# Nanobody design against an SCP domain-containing protein from Paracoccus

Target sequence: MVLGAFLGFLAAPALADEGARISTKSVSGNAVRSGTVTCYQTSMRENEAAVRATNATRQARGLSPLKPNPDLAAAAARHACDMAKRGVMSHNGSKSKGPMQRLKKEGYRPSIAAENIAAGPWGQDRVLVEWARSSGHLANILIPQVRHYGIGKAVGADGKTVYWAAVYSAPR

Starting nanobody, numbered sequentially along the chain: DVQLVESGGGLVQPGGSLRLSCAASESTFSTSVWAWYRQGPGEQRELVAVINSNGYTWYADSVKGRFTISRDNAKNMVYLLMSNLRPEDTAVYYCNRIDAKPWGQGTQVTVSS

Computed backbone of the complex, before any changes:
Amino acid sequence: MVLGAFLGFLAAPALADEGARISTKSVSGNAVRSGTVTCYQTSMRENEAAVRATNATRQARGLSPLKPNPDLAAAAARHACDMAKRGVMSHNGSKSKGPMQRLKKEGYRPSIAAENIAAGPWGQDRVLVEWARSSGHLANILIPQVRHYGIGKAVGADGKTVYWAAVYSAPR
Amino acid sequence: DVQLVESGGGLVQPGGSLRLSCAASESTFSTSVWAWYRQGPGEQRELVAVINSNGYTWYADSVKGRFTISRDNAKNMVYLLMSNLRPEDTAVYYCNRIDAKPWGQGTQVTVSS
């Protein structure tokens, strides 16, 4: 059963209630959300900061650094906005099936595309750390063939949940 | 070869405005990411503003809120509307596809009282 001899405390430590660890779970997306979301165009400076953090992880493993790219940033920002409006976490958008299609709509010609998403009450630095600590998200960061990076965010109707998307790609 | 013709520069007082134009003979104009760069005296060329094919824009912090990049795909034109100009905006301004070569001649902007 749960716990051994030591009873409940081994069974229910505060493991589950630290909140700060979870970043990529689906939020409940019941239906139409009311209220106003806030959608952003993430700045050149914000994208440069995000790519520096991402490149530290790549460089530690001998991989080539990524460059921030405005098409990827635009695709990421639009998808974060779409997720915030719908209140759901998904690589599928309301009008797209994934980051590859979103990049094509921006005029980028991708040979490969990957995406990390997150939702929670977290700023950019925290999200970047959490992605680097998660094996599935880290795998996207470490794809040897990607050359470009973009990040986007939007705030949900509750004014508290920030939806994040980071896109990794290379041109044809 | 791509041909890039920048124009619209000149001498202007601090606080003034200028509109730069870039005529680009590029077959992929409408799908390319376009940018304005500038190079001040004794300085390296720096990225100033970027616009993608869907109108998404980036600006350097030093010009954000004062400069506006735009494009006209029908005319193969890129524009930079500069307002509230400062002496440190004095530079030769160049347009190009992002991260591309070669460069055009540029257009000189001088902000001086």

Every structure and outcome here is a computational prediction, not a measurement.

## CDR2 and CDR3 beside the target's Pro70 helix

Q: The starting nanobody is the first template. Its Tyr56, in CDR2, lies against the target's Gln41, Ala73 and Ala74 and hydrogen-bonds to the backbone of Thr42. What does Tyr56Ser do?

A: The design ranks far lower, with no reliably predicted binding arrangement. Serine keeps a hydroxyl, but probably lacks the reach and surface to bridge the target's loop and helix.

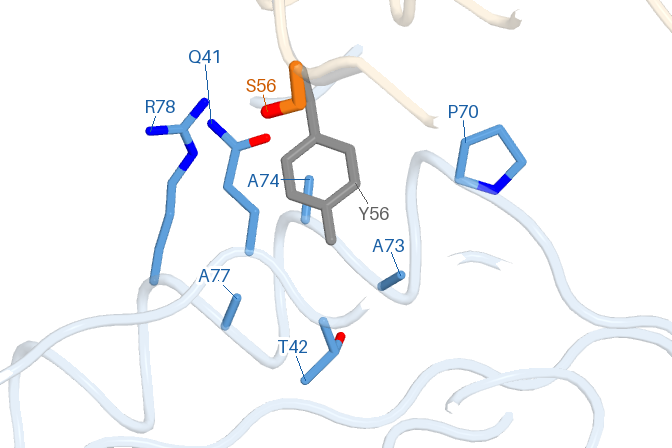
Tyr56Ser overlaid on the template's pose near target Gln41, Thr42, Ala73 and Ala74, with the old side chain gray, the new one orange and the target blue. Only one of the repeated predictions is pictured each time, with dashes for its possible hydrogen bonds; only those that persist from model to model count as bonds in the text.

Q: Besides the contacts of Tyr56, the binder's Tyr59 grazes the target's Met44. How does Tyr56Asn + Tyr59Asp fare?

A: It ranks far lower, and its placement on the target is uncertain. Losing the ring at 56 could be enough to explain this, but the effect of Asp59 cannot be separated out.

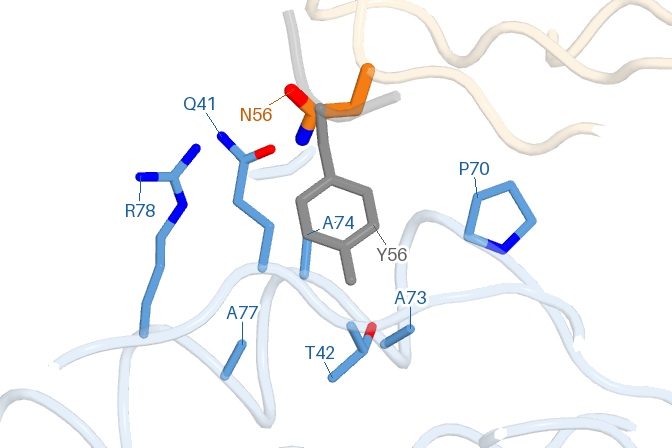
Tyr56Asn near target Gln41, Thr42, Ala73 and Ala74.

Q: While Tyr59 only brushes Met44, the binder's Ile98, in CDR3, rests against the target's Pro70. What comes of Tyr59Leu + Ile98Leu?

A: This design ranks higher and becomes the template. Leu59 still only brushes Met44, and Leu98 still meets Pro70, whose nonpolar ring suits an aliphatic neighbour. The contacts do not explain the gain, and neither substitution can be credited alone.

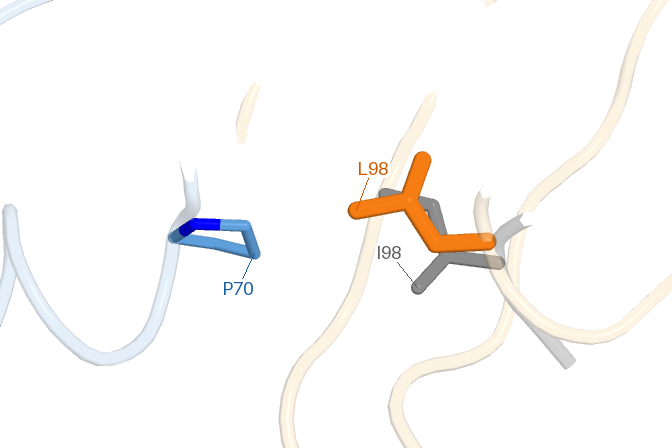
Ile98Leu beside target Pro70.

## CDR2 between the target's loops and helices

Q: The binder's Trp58 hydrogen-bonds to the backbone of target Thr42 and nestles among Met44, Asn47, Pro68, Asn69, Pro70 and Ala73. What happens with Trp58Asn?

A: The ranking is far lower, and no dependable complex emerges. Asparagine can donate a hydrogen bond, but its small amide probably leaves most of this broad patch uncovered.

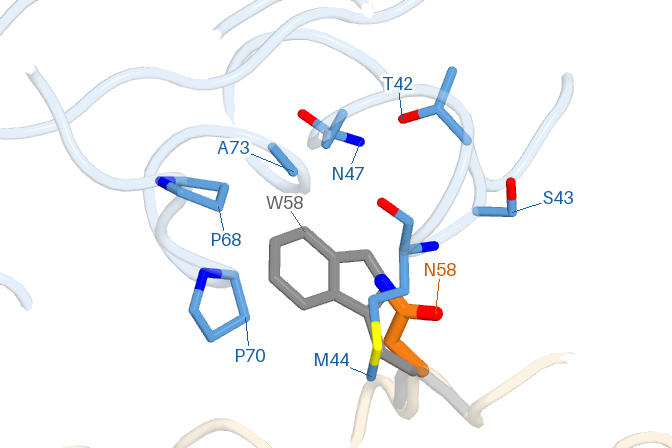
Trp58Asn overlaid on the template's pose among target Thr42, Met44, Asn47, Pro68, Pro70 and Ala73.

Q: Trp58Tyr puts a different aromatic side chain into the same site between Met44 and Pro70. How does it compare with the template?

A: It ranks far lower, without a trustworthy docking position. Aromatic character alone seems insufficient. Tryptophan's fused rings and ring NH probably supply a shape and hydrogen-bond geometry that neither tyrosine nor asparagine reproduces.

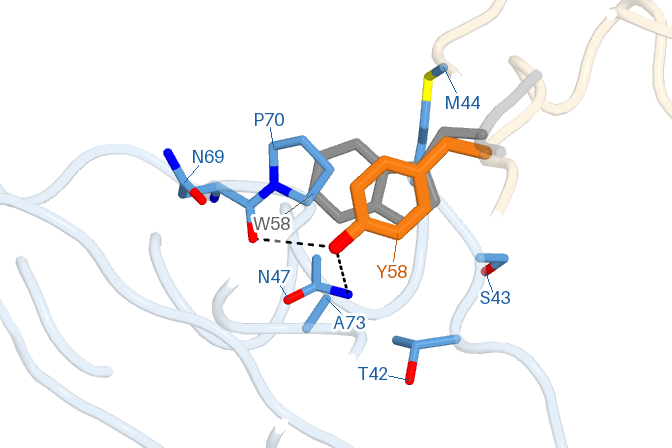
Trp58Tyr near target Thr42, Met44, Asn47, Pro70 and Ala73.

Q: The binder's Asn52 hydrogen-bonds to the target's Asp71 and Glu106, and its Thr57 makes a backbone hydrogen bond to Gln41. What does Asn52Phe + Thr57Leu do?

A: The pair ranks far lower, leaving the binding mode unresolved. Phenylalanine has no side-chain donor to offer the acidic residues, so it is the likelier cause. Leucine could in principle keep the backbone bond, though this design does not separate the substitutions.

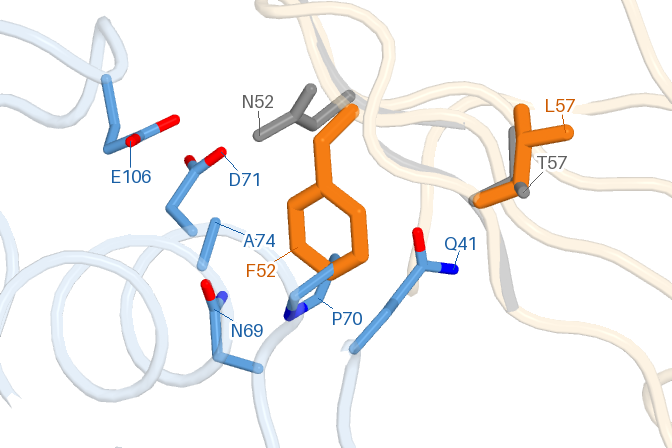
Asn52Phe + Thr57Leu overlaid on the template's pose near target Gln41, Asp71 and Glu106.

Q: What about Asn52Tyr alone, at the position that links Asp71 and Glu106?

A: This design also ranks far lower and cannot be placed with confidence. Tyrosine can donate a hydrogen bond, but from the far end of a bulky ring. The site appears to need a compact polar group at asparagine's distance from the backbone.

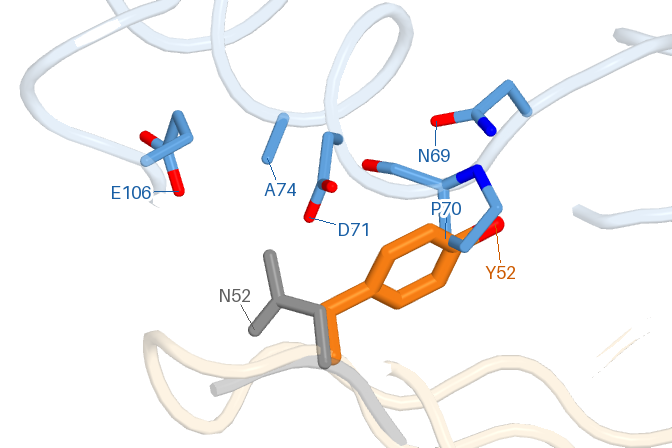
Asn52Tyr overlaid on the template's pose near target Pro70, Asp71 and Glu106.

Q: In the current template, Tyr56 touches the target's Gln41, Pro70, Ala73 and Ala74 and bonds to the Thr42 backbone. How does Tyr56Thr fare?

A: It ranks far lower, with no convincing fit to the target. Threonine offers a methyl group as well as a hydroxyl, but like serine and asparagine it is probably too short to replace the ring.

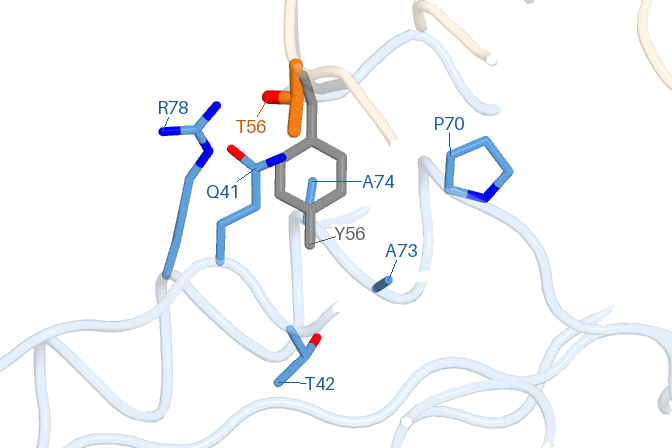
Tyr56Thr overlaid on the template's pose near target Gln41, Thr42, Pro70, Ala73 and Ala74.

## CDR2 around the target's Glu106

Q: The binder's Ser53 hydrogen-bonds to the backbone of Glu106, at the end of a target helix. What follows from Ser53Asn?

A: The design ranks lower. Asn53 loses the hydrogen bond and makes only glancing contact with Glu106 and Gly107. Serine's short hydroxyl is probably better placed for this close approach to the backbone than a longer amide.

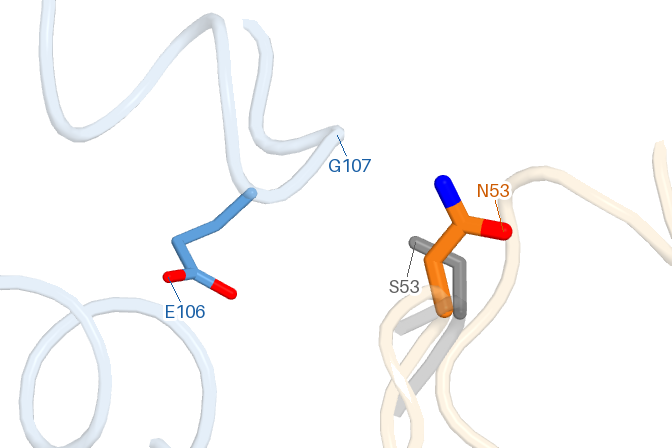
Ser53Asn beside target Glu106 and Gly107.

Q: The binder's Asn54 hydrogen-bonds to the target's Glu106 and to the backbone of Lys105. What is the effect of Asn54Arg?

A: The design ranks higher, so Arg54 is carried into the template. It gives up the Lys105 bond but lies along Glu106 and forms a salt bridge with it, while binder Tyr56 gains a further hydrogen bond to Thr42. Arg54 also comes near the target's positive Arg78, but the favorable contacts apparently outweigh any repulsion.

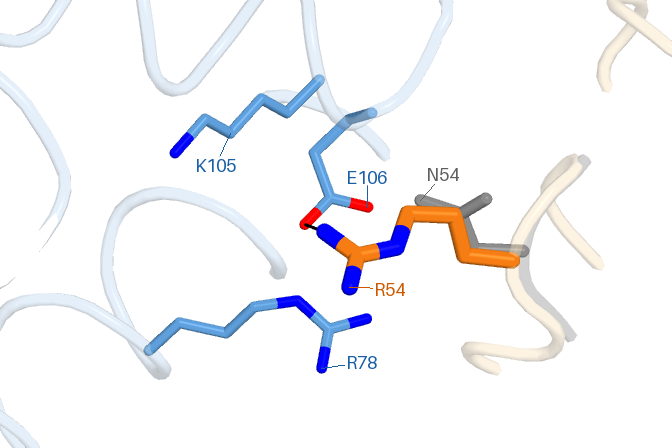
Asn54Arg with target Arg78, Lys105 and Glu106.

## CDR3 at the target's Lys67

Q: The binder's Asp99 forms a salt bridge with Lys67, in a target loop. What does Asp99Ser do?

A: It ranks far lower, and the prediction gives no reliable complex. Serine is polar but shorter and uncharged, so it cannot keep the salt bridge. That pairing may help fix CDR3 against the target.

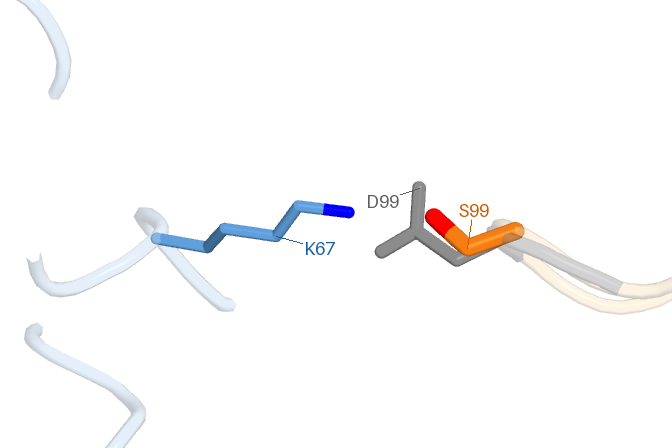
Asp99Ser overlaid on the template's pose beside target Lys67.

## CDR2 facing the target's charged residues and Met44

Q: Asn52 bonds to the target's Asp71 and Glu106, while Trp58 bonds to the Thr42 backbone and fills the space between Met44 and Pro70. How does Asn52Arg + Trp58Leu fare?

A: The combination ranks far lower, with no credible binding arrangement. Arginine complements the acidic residues in charge but may be too long for this spot, and leucine lacks tryptophan's breadth and hydrogen-bond donor. Either substitution, or both, could be responsible.

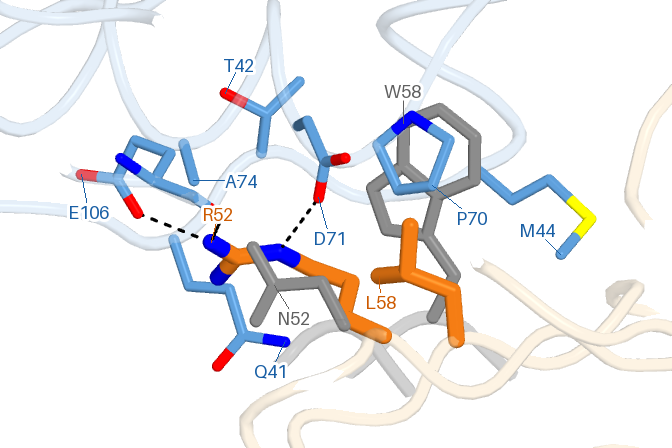
Asn52Arg + Trp58Leu near target Thr42, Met44, Pro70, Asp71 and Glu106.

Q: The template's Arg54 pairs with the target's Glu106 and sits near its Arg78. What happens when Arg54Glu reverses the charge?

A: The design ranks far lower, and its position on the target becomes uncertain. Glutamate might pair with Arg78, but it removes the salt bridge and brings a negative charge toward Glu106. Taken with the asparagine and arginine results, this suggests that Glu106 sets the preference here.

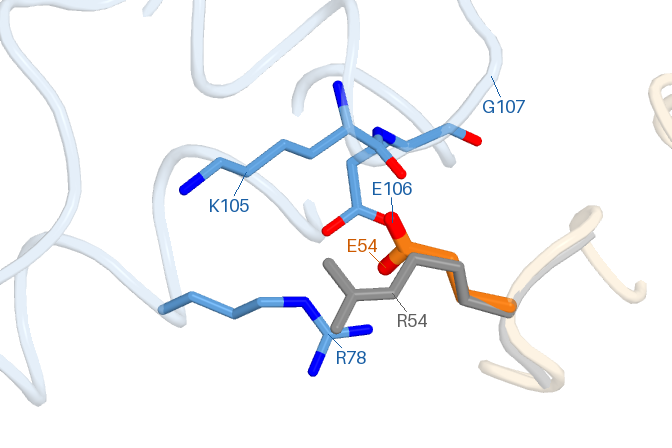
Arg54Glu overlaid on the template's pose near target Arg78, Lys105 and Glu106.

## CDR1 at the target's Pro70

Q: The binder's Val33, in CDR1, makes a nonpolar contact with the target's Pro70. What does Val33Tyr bring?

A: It ranks lower. Tyr33 lies against Asn69, Pro70 and Asp71 and hydrogen-bonds to Asn69 and Asp71, and binder Asn52 now touches Pro70. However, Arg54 moves away from Arg78 and loses its salt bridge to Glu106, and Tyr56 loses its added bond to Thr42. The larger ring probably shifts CDR2, costing more than its own contacts return.

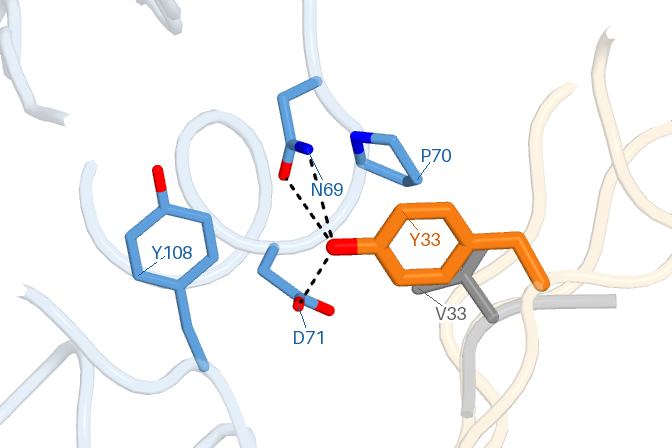
Val33Tyr beside target Asn69, Pro70 and Asp71.

## CDR2 along the target's Gln41 loop

Q: With Arg54 in the template, Tyr56 bonds to both the backbone and side chain of target Thr42 and lies against Gln41, Ala73 and Ala74. How does Tyr56Ser fare in this setting?

A: Again it ranks far lower. This time a complex is modelled, in which Ser56 hydrogen-bonds to Arg78 and Glu106 instead. Arg54 trades its salt bridge for a bond to the Lys105 backbone, Ser53 loses its bond to Glu106, and Thr57 loses its bond to Gln41. The tyrosine therefore seems to hold the surrounding CDR2 residues in register.

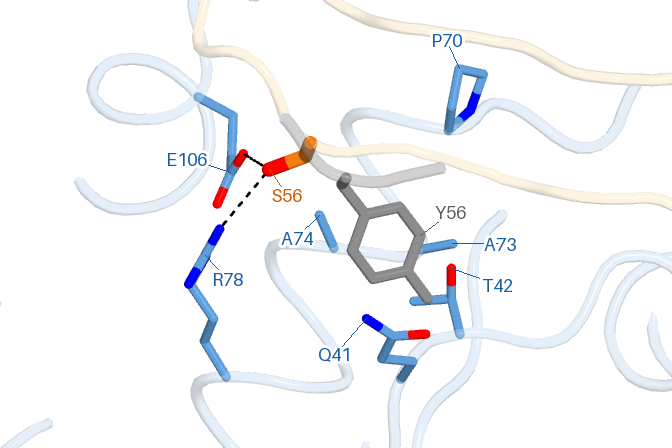
Tyr56Ser with target Gln41, Thr42, Ala73, Ala74, Arg78 and Glu106.

Q: The binder's Thr57 meets the target's Gln41 through a backbone hydrogen bond. What is the result of Thr57Trp?

A: The design ranks higher and takes over as the template. Trp57 keeps the backbone bond and also rests against Gln41. The gain probably comes from adding contact surface while leaving the existing bond intact.

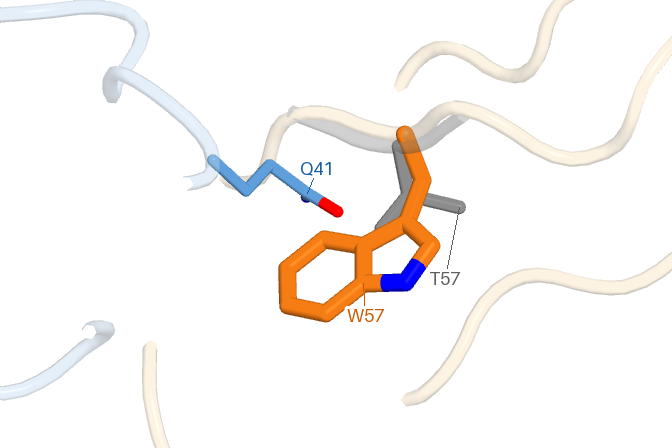
Thr57Trp beside target Gln41.

## What the target wants from a binder

The best design carries Asn54Arg + Thr57Trp + Tyr59Leu + Ile98Leu. It ranks far higher than the starting nanobody, and its interface is predicted with confidence.

Final sequence: DVQLVESGGGLVQPGGSLRLSCAASESTFSTSVWAWYRQGPGEQRELVAVINSRGYWWLADSVKGRFTISRDNAKNMVYLLMSNLRPEDTAVYYCNRLDAKPWGQGTQVTVSS

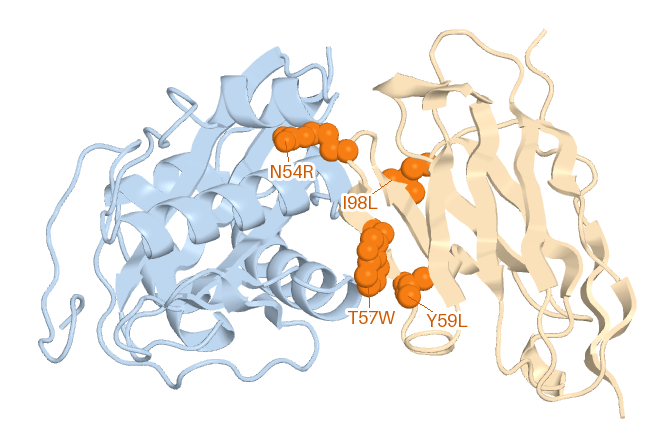
The whole final complex, with the target pale blue, the binder pale orange and the side chains that differ from the start as orange spheres.

The predictions favor an interface carried mainly by CDR2. Binder Tyr56 and Trp58 form its aromatic core, covering target surface from Gln41 to Asn47 and around Pro70 and Ala73 while bonding to Thr42. Tryptophan at 57 extends the contact with Gln41.

Toward the target's Asp71 and Glu106, the models prefer compact hydrogen-bonding side chains, Asn52 and Ser53, followed by a long positive one, Arg54. In CDR3 they favor the negative Asp99 opposite Lys67.

Modest nonpolar side chains at binder positions 33, 50 and 98 surround Pro70, although Leu98 was tested only together with Leu59. The framework's Leu47 touches Met44 and its Asp61 pairs with Arg45, but these residues and Val50 were never varied.

The predictions argue against small polar residues at 56, replacing Trp58 even with tyrosine, bulky residues at 33 or 52, a longer side chain at 53, negative charge at 54 and loss of the charge at 99. New hydrogen bonds are not expected to strengthen binding if they come at the cost of the existing CDR2 contacts.